# Side-chain replacements in a nanobody designed against a Streptomyces NTF2 family protein

The surface covered by the nanobody combined a helical stretch, neighboring loops and parts of several strands on the target, a nuclear transport factor 2 family protein from Streptomyces. Nothing was tested at the bench: all structures and all changes in binding came from computational prediction.

Target sequence: MTQTTTAVIDRYITLFDRLAHDPAAPEEILALFAPDATVQLFEGQEALVGISALEELYGGFAQGMVDSKHVWTTTKLDDGRIELRWLHASRRVDDRLVALSGVEYVALDADGLITSLDNRMVTSDSRL

Starting nanobody: QVQLVESGGGSVQAGGSLRLSCAASGQSLATLQVGWFRQAPGKEREGVAALIPLLSNTYYADSVKGRFTVSLDNAKNTVYLQMNSLKPEDTALYYCAAGRMGLRISIDSKKFKYWGQGTQVTVSA

Predicted starting complex, target first:
């Protein structure tokens, strides 16, 4: 659970940034998820459930970004989840710069597949 | 809580242009969905344009495609509606609205929790 957990999160973020340039990235990122995995993009938003919804999500990111860069750290929590603190800067297809940050809680199953990603405290830089 | 304030409405002759602005406070529009709606006297409110900034998805009603453009300025937390080639049938009270984002653009007004007070656009022949 220890080294494999960190590797999956690192691969997830690396693949996320590749969504901007690499047409293979959407399929590769989906392969990190369990079949009924959930993603909550923001606190209070209804979670997306299952591979079909996640394909639409990451496909949407891929279509909308022309550059993407993360910096992140991880902390293992006592309940077995990983706390992921992240910064994300992107340039969008309409030339907007978007800088976001947040905290993401990641759960994995016994095979190392992501079962949930829950974002908290998502904040955007209002100066860009 | 999000407060939305529209501006930029006014009177213009057919063929002219206007840019509506909607300044938001309380929460960044970059993490929401944002839309423009309009209501002419005696008619139902209709969705005109919408944007999911995080996904860069946009929607335009068929009646305004190619003439109207929605955009966001993150630094000013402001969404714009650039309206070109205006027609008398574009005359309406225009509302800015924001709500929780989904994966697809929604023009269902029930999906928008926050609303501005509206700004009048009048297009004369």
């Amino acid at each position: 659970m220890t080294q494999t957990t960190t590797a999956v999160i690192d691969r997830y973020i690396t693949l996320f940034d590749r969504l901007a340039h690499d047409p293979a990235a959407p399929e590769e990122i989906l392969a990190l998820f369990a079949p009924d995995a959930t993603v909550q993009l923001f606190e209070g938003q209804e979670a997306l459930v299952g591979i079909s919804a996640l394909e639409e999500l990451y496909g949407g990111f891929a279509q909308g970004m022309v550059d993407s860069k993360h910096v992140w750290t991880t902390t293992k929590l006592d309940d077995g989840r990983i706390e992921l603190r992240w910064l994300h800067a992107s340039r969008r297809v309409d030339d907007r710069l978007v800088a976001l940050s947040g905290v993401e809680y990641v759960a994995l199953d016994a095979d190392g597949l992501i079962t949930s990603l829950d974002n908290r405290m998502v904040t955007s830089d209002s100066r860009l | 809580q999000v407060q939305l304030v529209e501006s930029g409405g006014g009177s213009v002759q057919a063929g002219g242009s206007l840019r509506l602005s909607c300044a938001a406070s309380g929460q960044s529009l970059a993490t929401l969905q944002v839309g423009w709606f309009r209501q002419a006297p005696g008619k139902e409110r209709e969705g005109v344009a919408a944007l999911i900034p995080l996904l860069s998805n946009t929607y335009y009603a068929d009646s305004v495609k190619g003439r109207f453009t929605v955009s966001l300025d993150n630094a000013k937390n402001t969404v714009y509606l650039q309206m070109n080639s205006l027609k008398p049938e574009d005359t309406a009270l225009y509302y800015c609205a924001a709500g929780r984002m989904g994966l697809r653009i929604s023009i269902d007004s029930k999906k928008f929790k926050y609303w501005g007070q509206g700004t009048q656009v009048t297009v004369s022949a």

Residues were numbered sequentially along each chain, without an antibody numbering scheme. Each round altered the current lead, initially the starting nanobody, and was compared with it.

Round 1. Replacing threonine 31 with glutamate in CDR1 was predicted to improve binding, and the variant became the current lead. Both side chains rested against target Phe42. Elsewhere, binder Leu55 gained contact with target Gly60, and binder Ser56 with target Arg92. Binder Ala75, Met101 and Leu103 lost their respective contacts with target Leu128, Gln45 and Ala53. These mixed shifts offered no clear explanation for the gain.

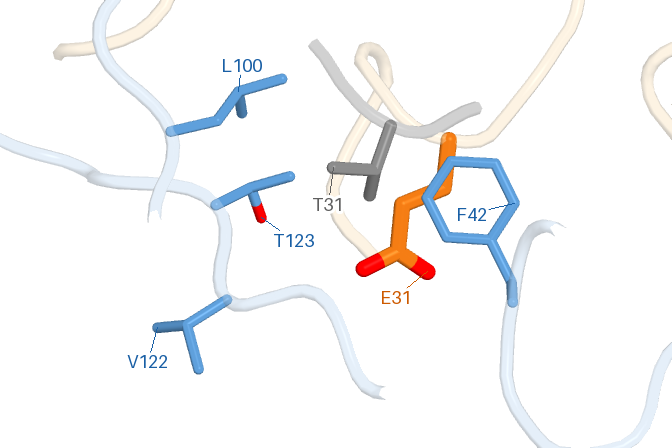
Threonine 31 to glutamate near target Phe42, Leu100, Val122 and Thr123, with the old side chain in gray, the new one in orange and target residues in blue. The close-ups each come from a single predicted structure, whose polar contacts are dashed; the text follows the consensus of the predictions, so the two can differ.

Round 2. With leucine 55 changed to isoleucine in CDR2, predicted affinity fell sharply, and leucine was kept. Leu55 had lain against Gly60 and Phe61 of the target helix, whereas the variant could not be placed reliably on the target. Isoleucine is equally hydrophobic but branches next to the backbone, which suggested that shape mattered here.

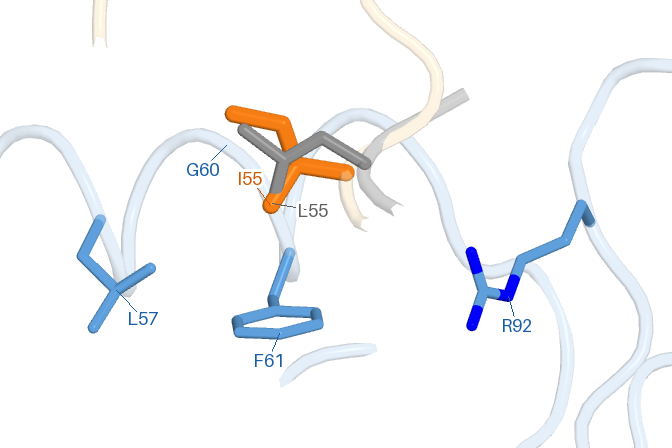
Leucine 55 to isoleucine, with target Leu57, Gly60, Phe61 and Arg92.

Round 3. The replacement of arginine 104 with glycine in CDR3 was computed to be strongly unfavorable and was discarded. Arg104 had formed a salt bridge with target Glu56; with glycine, no dependable binding arrangement emerged. Losing a long, positively charged side chain beside this acidic residue was a plausible cause, as was added loop flexibility.

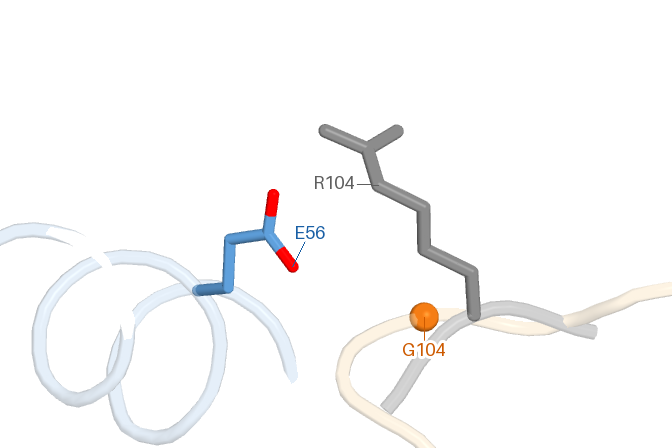
Arginine 104 to glycine, with target Glu56.

Round 4. Changing serine 56 to tyrosine in CDR2 was predicted to impair binding severely, so the current lead stood. The serine had sat against target Arg92 and hydrogen-bonded to both it and Arg96. The variant's position on the target was uncertain. Tyrosine also carries a hydroxyl, but at the end of a bulky ring that probably could not reproduce this close polar fit.

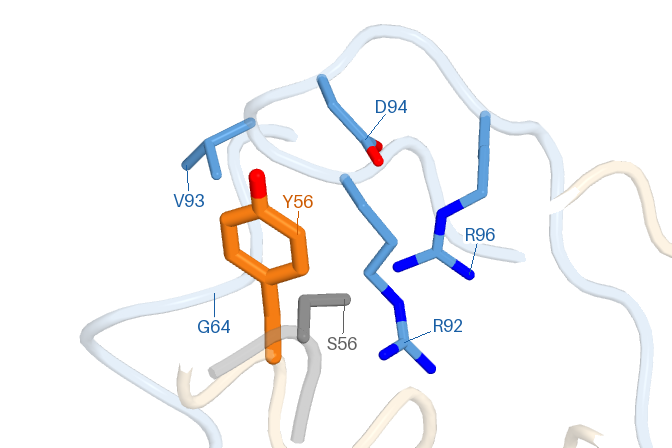
Serine 56 to tyrosine, with target Gly64, Arg92, Val93, Asp94 and Arg96.

Round 5. Leucine 55 to proline caused a large fall in predicted affinity and was dropped. No trustworthy complex was obtained to compare with leucine's contacts at target Gly60 and Phe61. Proline, like isoleucine, crowds the backbone and has less reach than leucine, so it may have distorted CDR2 or fallen short of the helix.

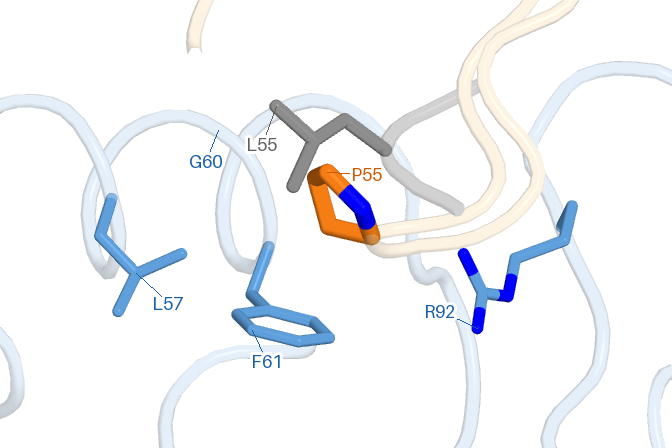
Leucine 55 to proline, with target Leu57, Gly60, Phe61 and Arg92.

Round 6. Replacing proline 53 with glycine in CDR2 was computed to be highly unfavorable, and proline stayed. Its backbone had hydrogen-bonded to target Arg92, while the variant had no well-defined placement. Glycine could in principle make the same bond, so proline's contribution was more likely its rigidity, which may have held the loop in shape.

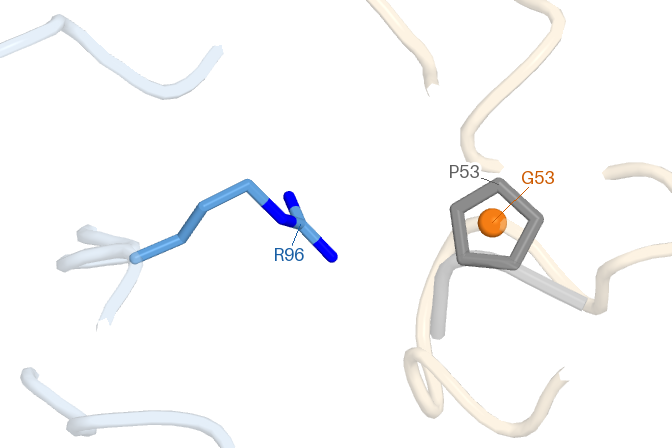
Proline 53 to glycine, with target Arg96.

Round 7. Predicted affinity fell steeply when leucine 54 in CDR2 was changed to phenylalanine, and the variant was set aside. Leu54 had touched target Phe42 and Phe61 while its backbone hydrogen-bonded to target Arg92. The variant could not be docked with confidence, perhaps because a rigid ring did not fit the space beside the target's aromatic side chains.

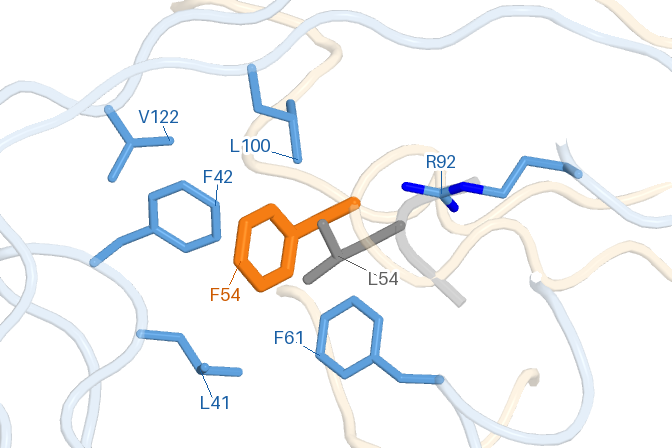
Leucine 54 to phenylalanine, with target Leu41, Phe42, Phe61, Arg92, Leu100 and Val122.

Round 8. Leucine 54 to proline was predicted to impair binding greatly and was not retained. The modelled complex was too uncertain for new contacts to be read. Proline probably offered less surface to target Phe42 and Phe61, and, directly after binder Pro53, may have constrained the backbone that bonded to target Arg92.

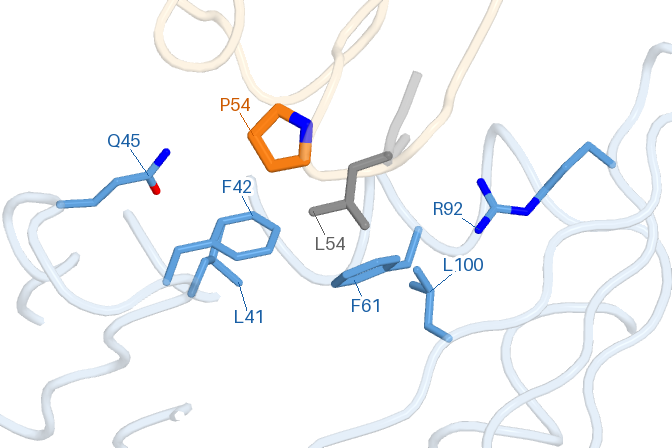
Leucine 54 to proline, with target Leu41, Phe42, Gln45, Phe61, Arg92 and Leu100.

Round 9. With alanine 30 changed to valine in CDR1, predicted affinity rose, and this design became the current lead. Alanine had touched target Thr123, whereas valine met Leu100 on a target strand. Pairing a larger aliphatic group with leucine plausibly buried more nonpolar surface. Binder Arg104 also settled against target Glu56, while binder Leu55 lost contact with target Gly60.

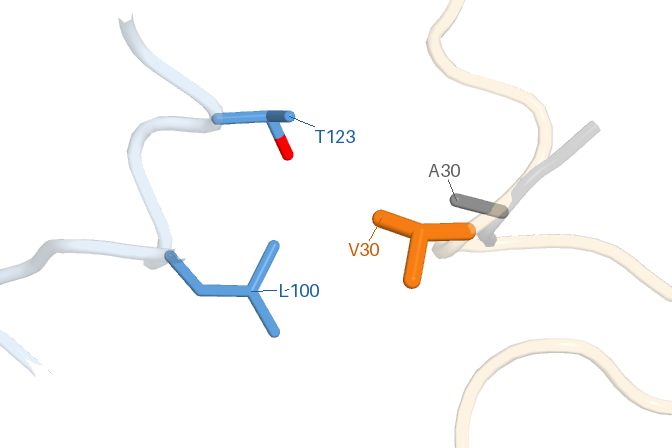
Alanine 30 to valine, with target Leu100 and Thr123.

Round 10. Changing leucine 54 to isoleucine was computed to be unfavorable, leaving the current lead in place. Isoleucine preserved the contacts with target Phe42 and Phe61 and the backbone hydrogen bond to target Arg92, although binder Arg104 no longer lay closely against target Glu56. The local contacts did not explain the decline. Together with the phenylalanine and proline results, it suggested a preference for leucine's particular shape.

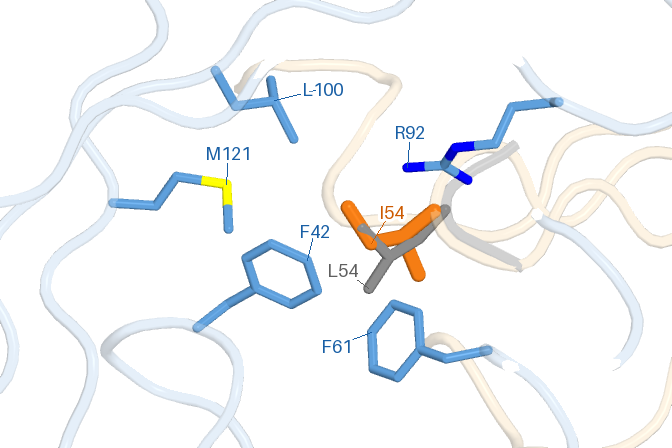
Leucine 54 to isoleucine, with target Phe42, Phe61, Arg92, Leu100 and Met121.

Round 11. Serine 56 to valine lowered predicted affinity, and serine was retained. Valine touched target Gly64, Arg92, Val93 and Asp94 but gave up the hydrogen bonds to target Arg92 and Arg96. Binder Glu31 gained a backbone hydrogen bond to target Gln45. Broader contact apparently did not compensate for losing a small, well-placed hydroxyl, a reading that also fitted the tyrosine result.

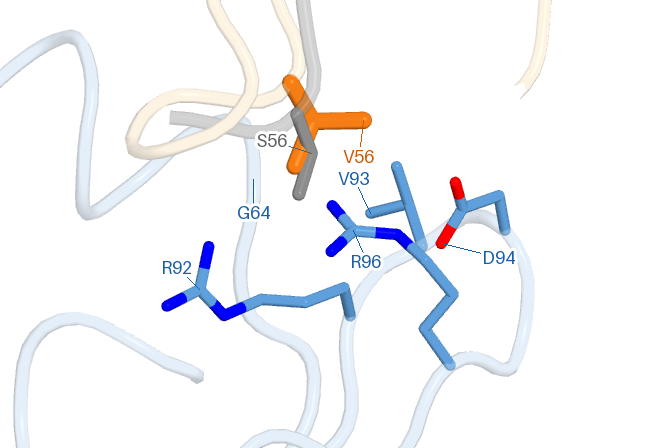
Serine 56 to valine, with target Gly64, Arg92, Val93, Asp94 and Arg96.

Round 12. Serine 28 to threonine in CDR1, together with leucine 103 to phenylalanine in CDR3, was predicted to impair binding severely; neither was kept. Position 28 had no persistent target contact before or after. At position 103, phenylalanine still met target Leu48 and Leu57 but exchanged contact with Glu56 for Leu41. Binder Glu31 gained a hydrogen bond to target Thr123. A poorer fit of the ring against the helix was the likelier cause, though the replacements were not separated.

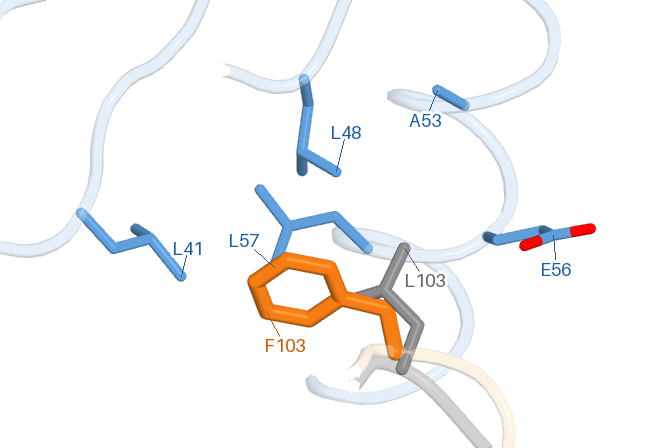
Leucine 103 to phenylalanine, with target Leu41, Leu48, Ala53, Glu56 and Leu57.

Round 13. Arginine 104 to tyrosine was computed to be strongly unfavorable, and the current lead was unchanged. Tyrosine stayed against target Glu56, but a neutral hydrogen bond took the place of the salt bridge, and binder Val30 lost contact with target Leu100. As with glycine, the result was consistent with a preference for positive charge at this position.

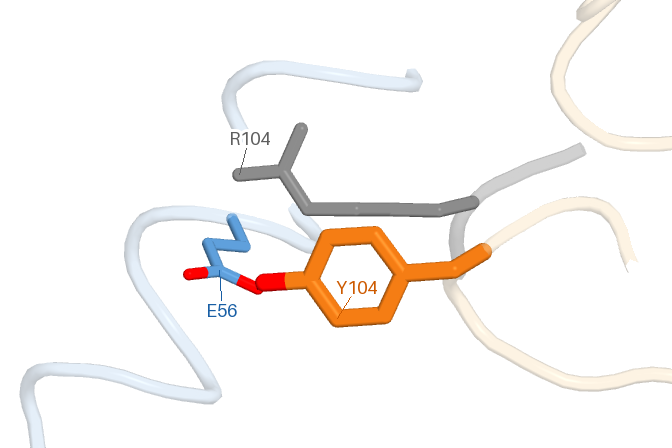
Arginine 104 to tyrosine, with target Glu56.

Round 14. When arginine 100 was changed to asparagine and methionine 101 to phenylalanine, both in CDR3, predicted affinity rose, and the pair was carried into the current lead. Asn100 touched target Gln45, as arginine had. Methionine had contacted target Phe42; phenylalanine covered both Leu41 and Phe42 and restored a backbone hydrogen bond to target Gln45. Binder Glu31 also gained a backbone bond to that glutamine. Binder Leu55 and Leu103 regained target Gly60 and Ala53, respectively, while binder Arg104 lay less closely against target Glu56. An aromatic ring plausibly suited this hydrophobic loop, but neither replacement could be credited alone.

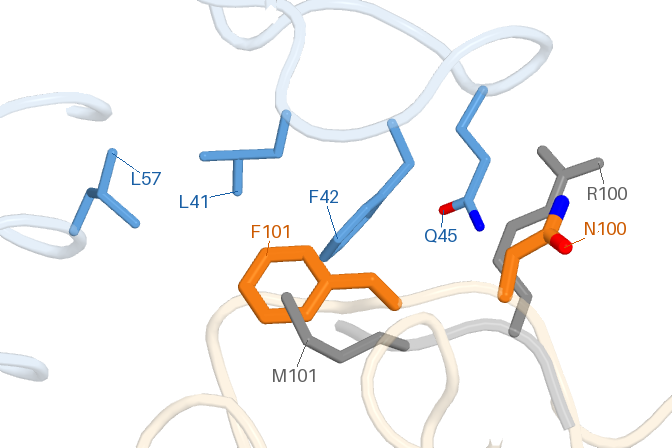
Methionine 101 to phenylalanine and arginine 100 to asparagine, with target Leu41, Phe42, Gln45 and Leu57.

Round 15. Combining leucine 54 to isoleucine with leucine 55 to phenylalanine produced a large fall in predicted affinity, and both leucines were kept. Ile54 retained target Phe61 and the backbone bond to Arg92 but lost Phe42. Phe55 also retained target Phe61, while trading Gly60 for Leu57. Binder Ser56 lost its hold on target Arg92, and binder Val30 left target Leu100. New hydrogen bonds from binder Ser28, Pro53 and Asn74 to target Ser124, Arg96 and Leu97, respectively, evidently did not compensate. Ile54 had already been computed to be unfavorable alone, so the loss could not simply be assigned to Phe55.

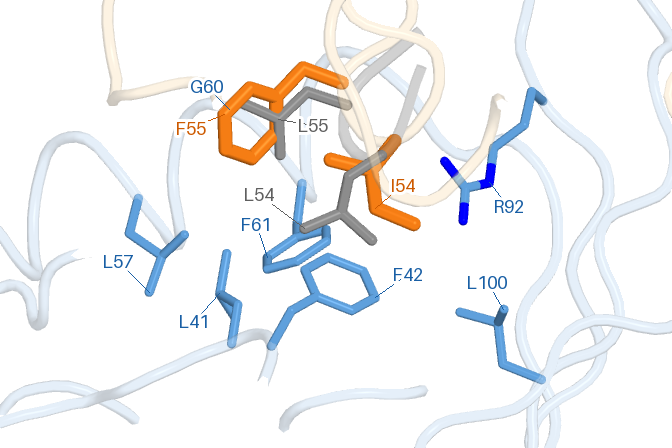
Leucine 54 to isoleucine and leucine 55 to phenylalanine, with target Leu41, Phe42, Leu57, Gly60, Phe61, Arg92 and Leu100.

Round 16. Phenylalanine 101 to asparagine was predicted to impair binding greatly and was rejected. The contacts with target Leu41 and Phe42 and the backbone bond to Gln45 gave way to only glancing contact with Phe42 and Gln45, although binder Arg104 regained close contact with target Glu56. This supported a need for a large nonpolar side chain at position 101, without establishing how much phenylalanine had added over methionine.

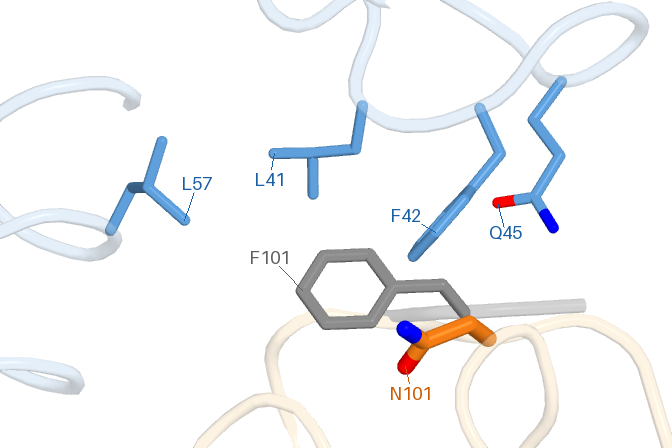
Phenylalanine 101 to asparagine, with target Leu41, Phe42, Gln45 and Leu57.

Round 17. Leucine 55 to phenylalanine, paired with arginine 104 to lysine, left predicted affinity essentially unchanged, and the current lead was retained. Phe55 kept target Gly60 and Phe61 and added Leu57. Lys104 remained positively charged but only grazed target Glu56, without the salt bridge. The added hydrophobic contact may have offset that loss, or both replacements may have been nearly neutral. In this setting, the salt bridge itself appeared dispensable.

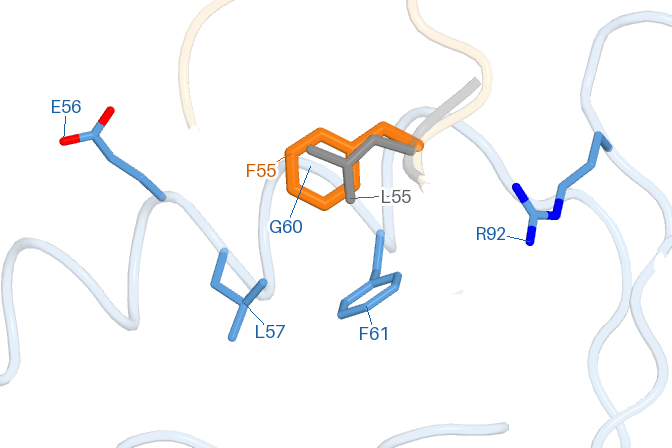
Leucine 55 to phenylalanine, with target Glu56, Leu57, Gly60, Phe61 and Arg92.

The best design overall came from round 14 and carried Val30, Glu31, Asn100 and Phe101. Its predicted affinity was far higher than that of the starting nanobody, and its interface was modelled with confidence.

Final nanobody: QVQLVESGGGSVQAGGSLRLSCAASGQSLVELQVGWFRQAPGKEREGVAALIPLLSNTYYADSVKGRFTVSLDNAKNTVYLQMNSLKPEDTALYYCAAGNFGLRISIDSKKFKYWGQGTQVTVSA

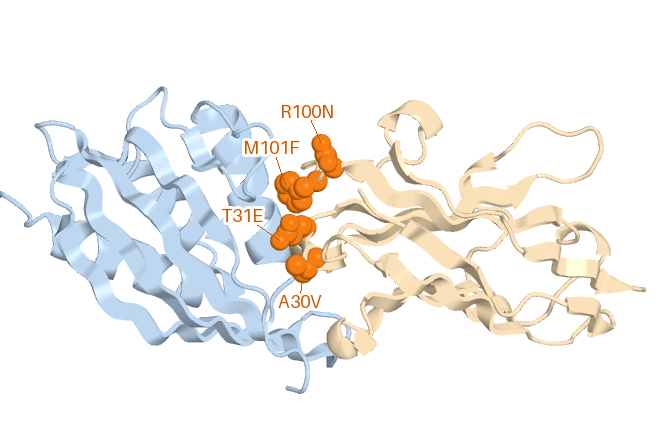
The whole final complex, with the target in pale blue, the binder in pale orange and the side chains that differ from the start as orange spheres.

Overall, the predictions favored closely fitting hydrophobic side chains flanked by specific polar contacts. In CDR2, they favored leucine at position 54 against target Phe42 and Phe61, and a hydrophobic residue with sufficient reach at 55 against target Gly60 and Phe61. Leucine served there, and phenylalanine was tolerated alongside Lys104. These residues were best framed by a rigid Pro53 and a small, polar Ser56 bonded to target Arg92 and Arg96.

In CDR3, the predictions favored a large nonpolar residue at 101 over target Leu41 and Phe42, with its backbone bonded to Gln45. They also favored a positive side chain at 104 near target Glu56 and, less certainly, leucine at 103 against target Leu48 and the helix. In CDR1, valine at 30 suited target Leu100, and glutamate was preferred to threonine at 31 for reasons that remained unclear.

The replacements to avoid, according to these predictions, were glycine at 53; isoleucine, proline or phenylalanine at 54; isoleucine or proline at 55; valine or tyrosine at 56; a small polar residue at 101; glycine or tyrosine at 104; and probably phenylalanine at 103.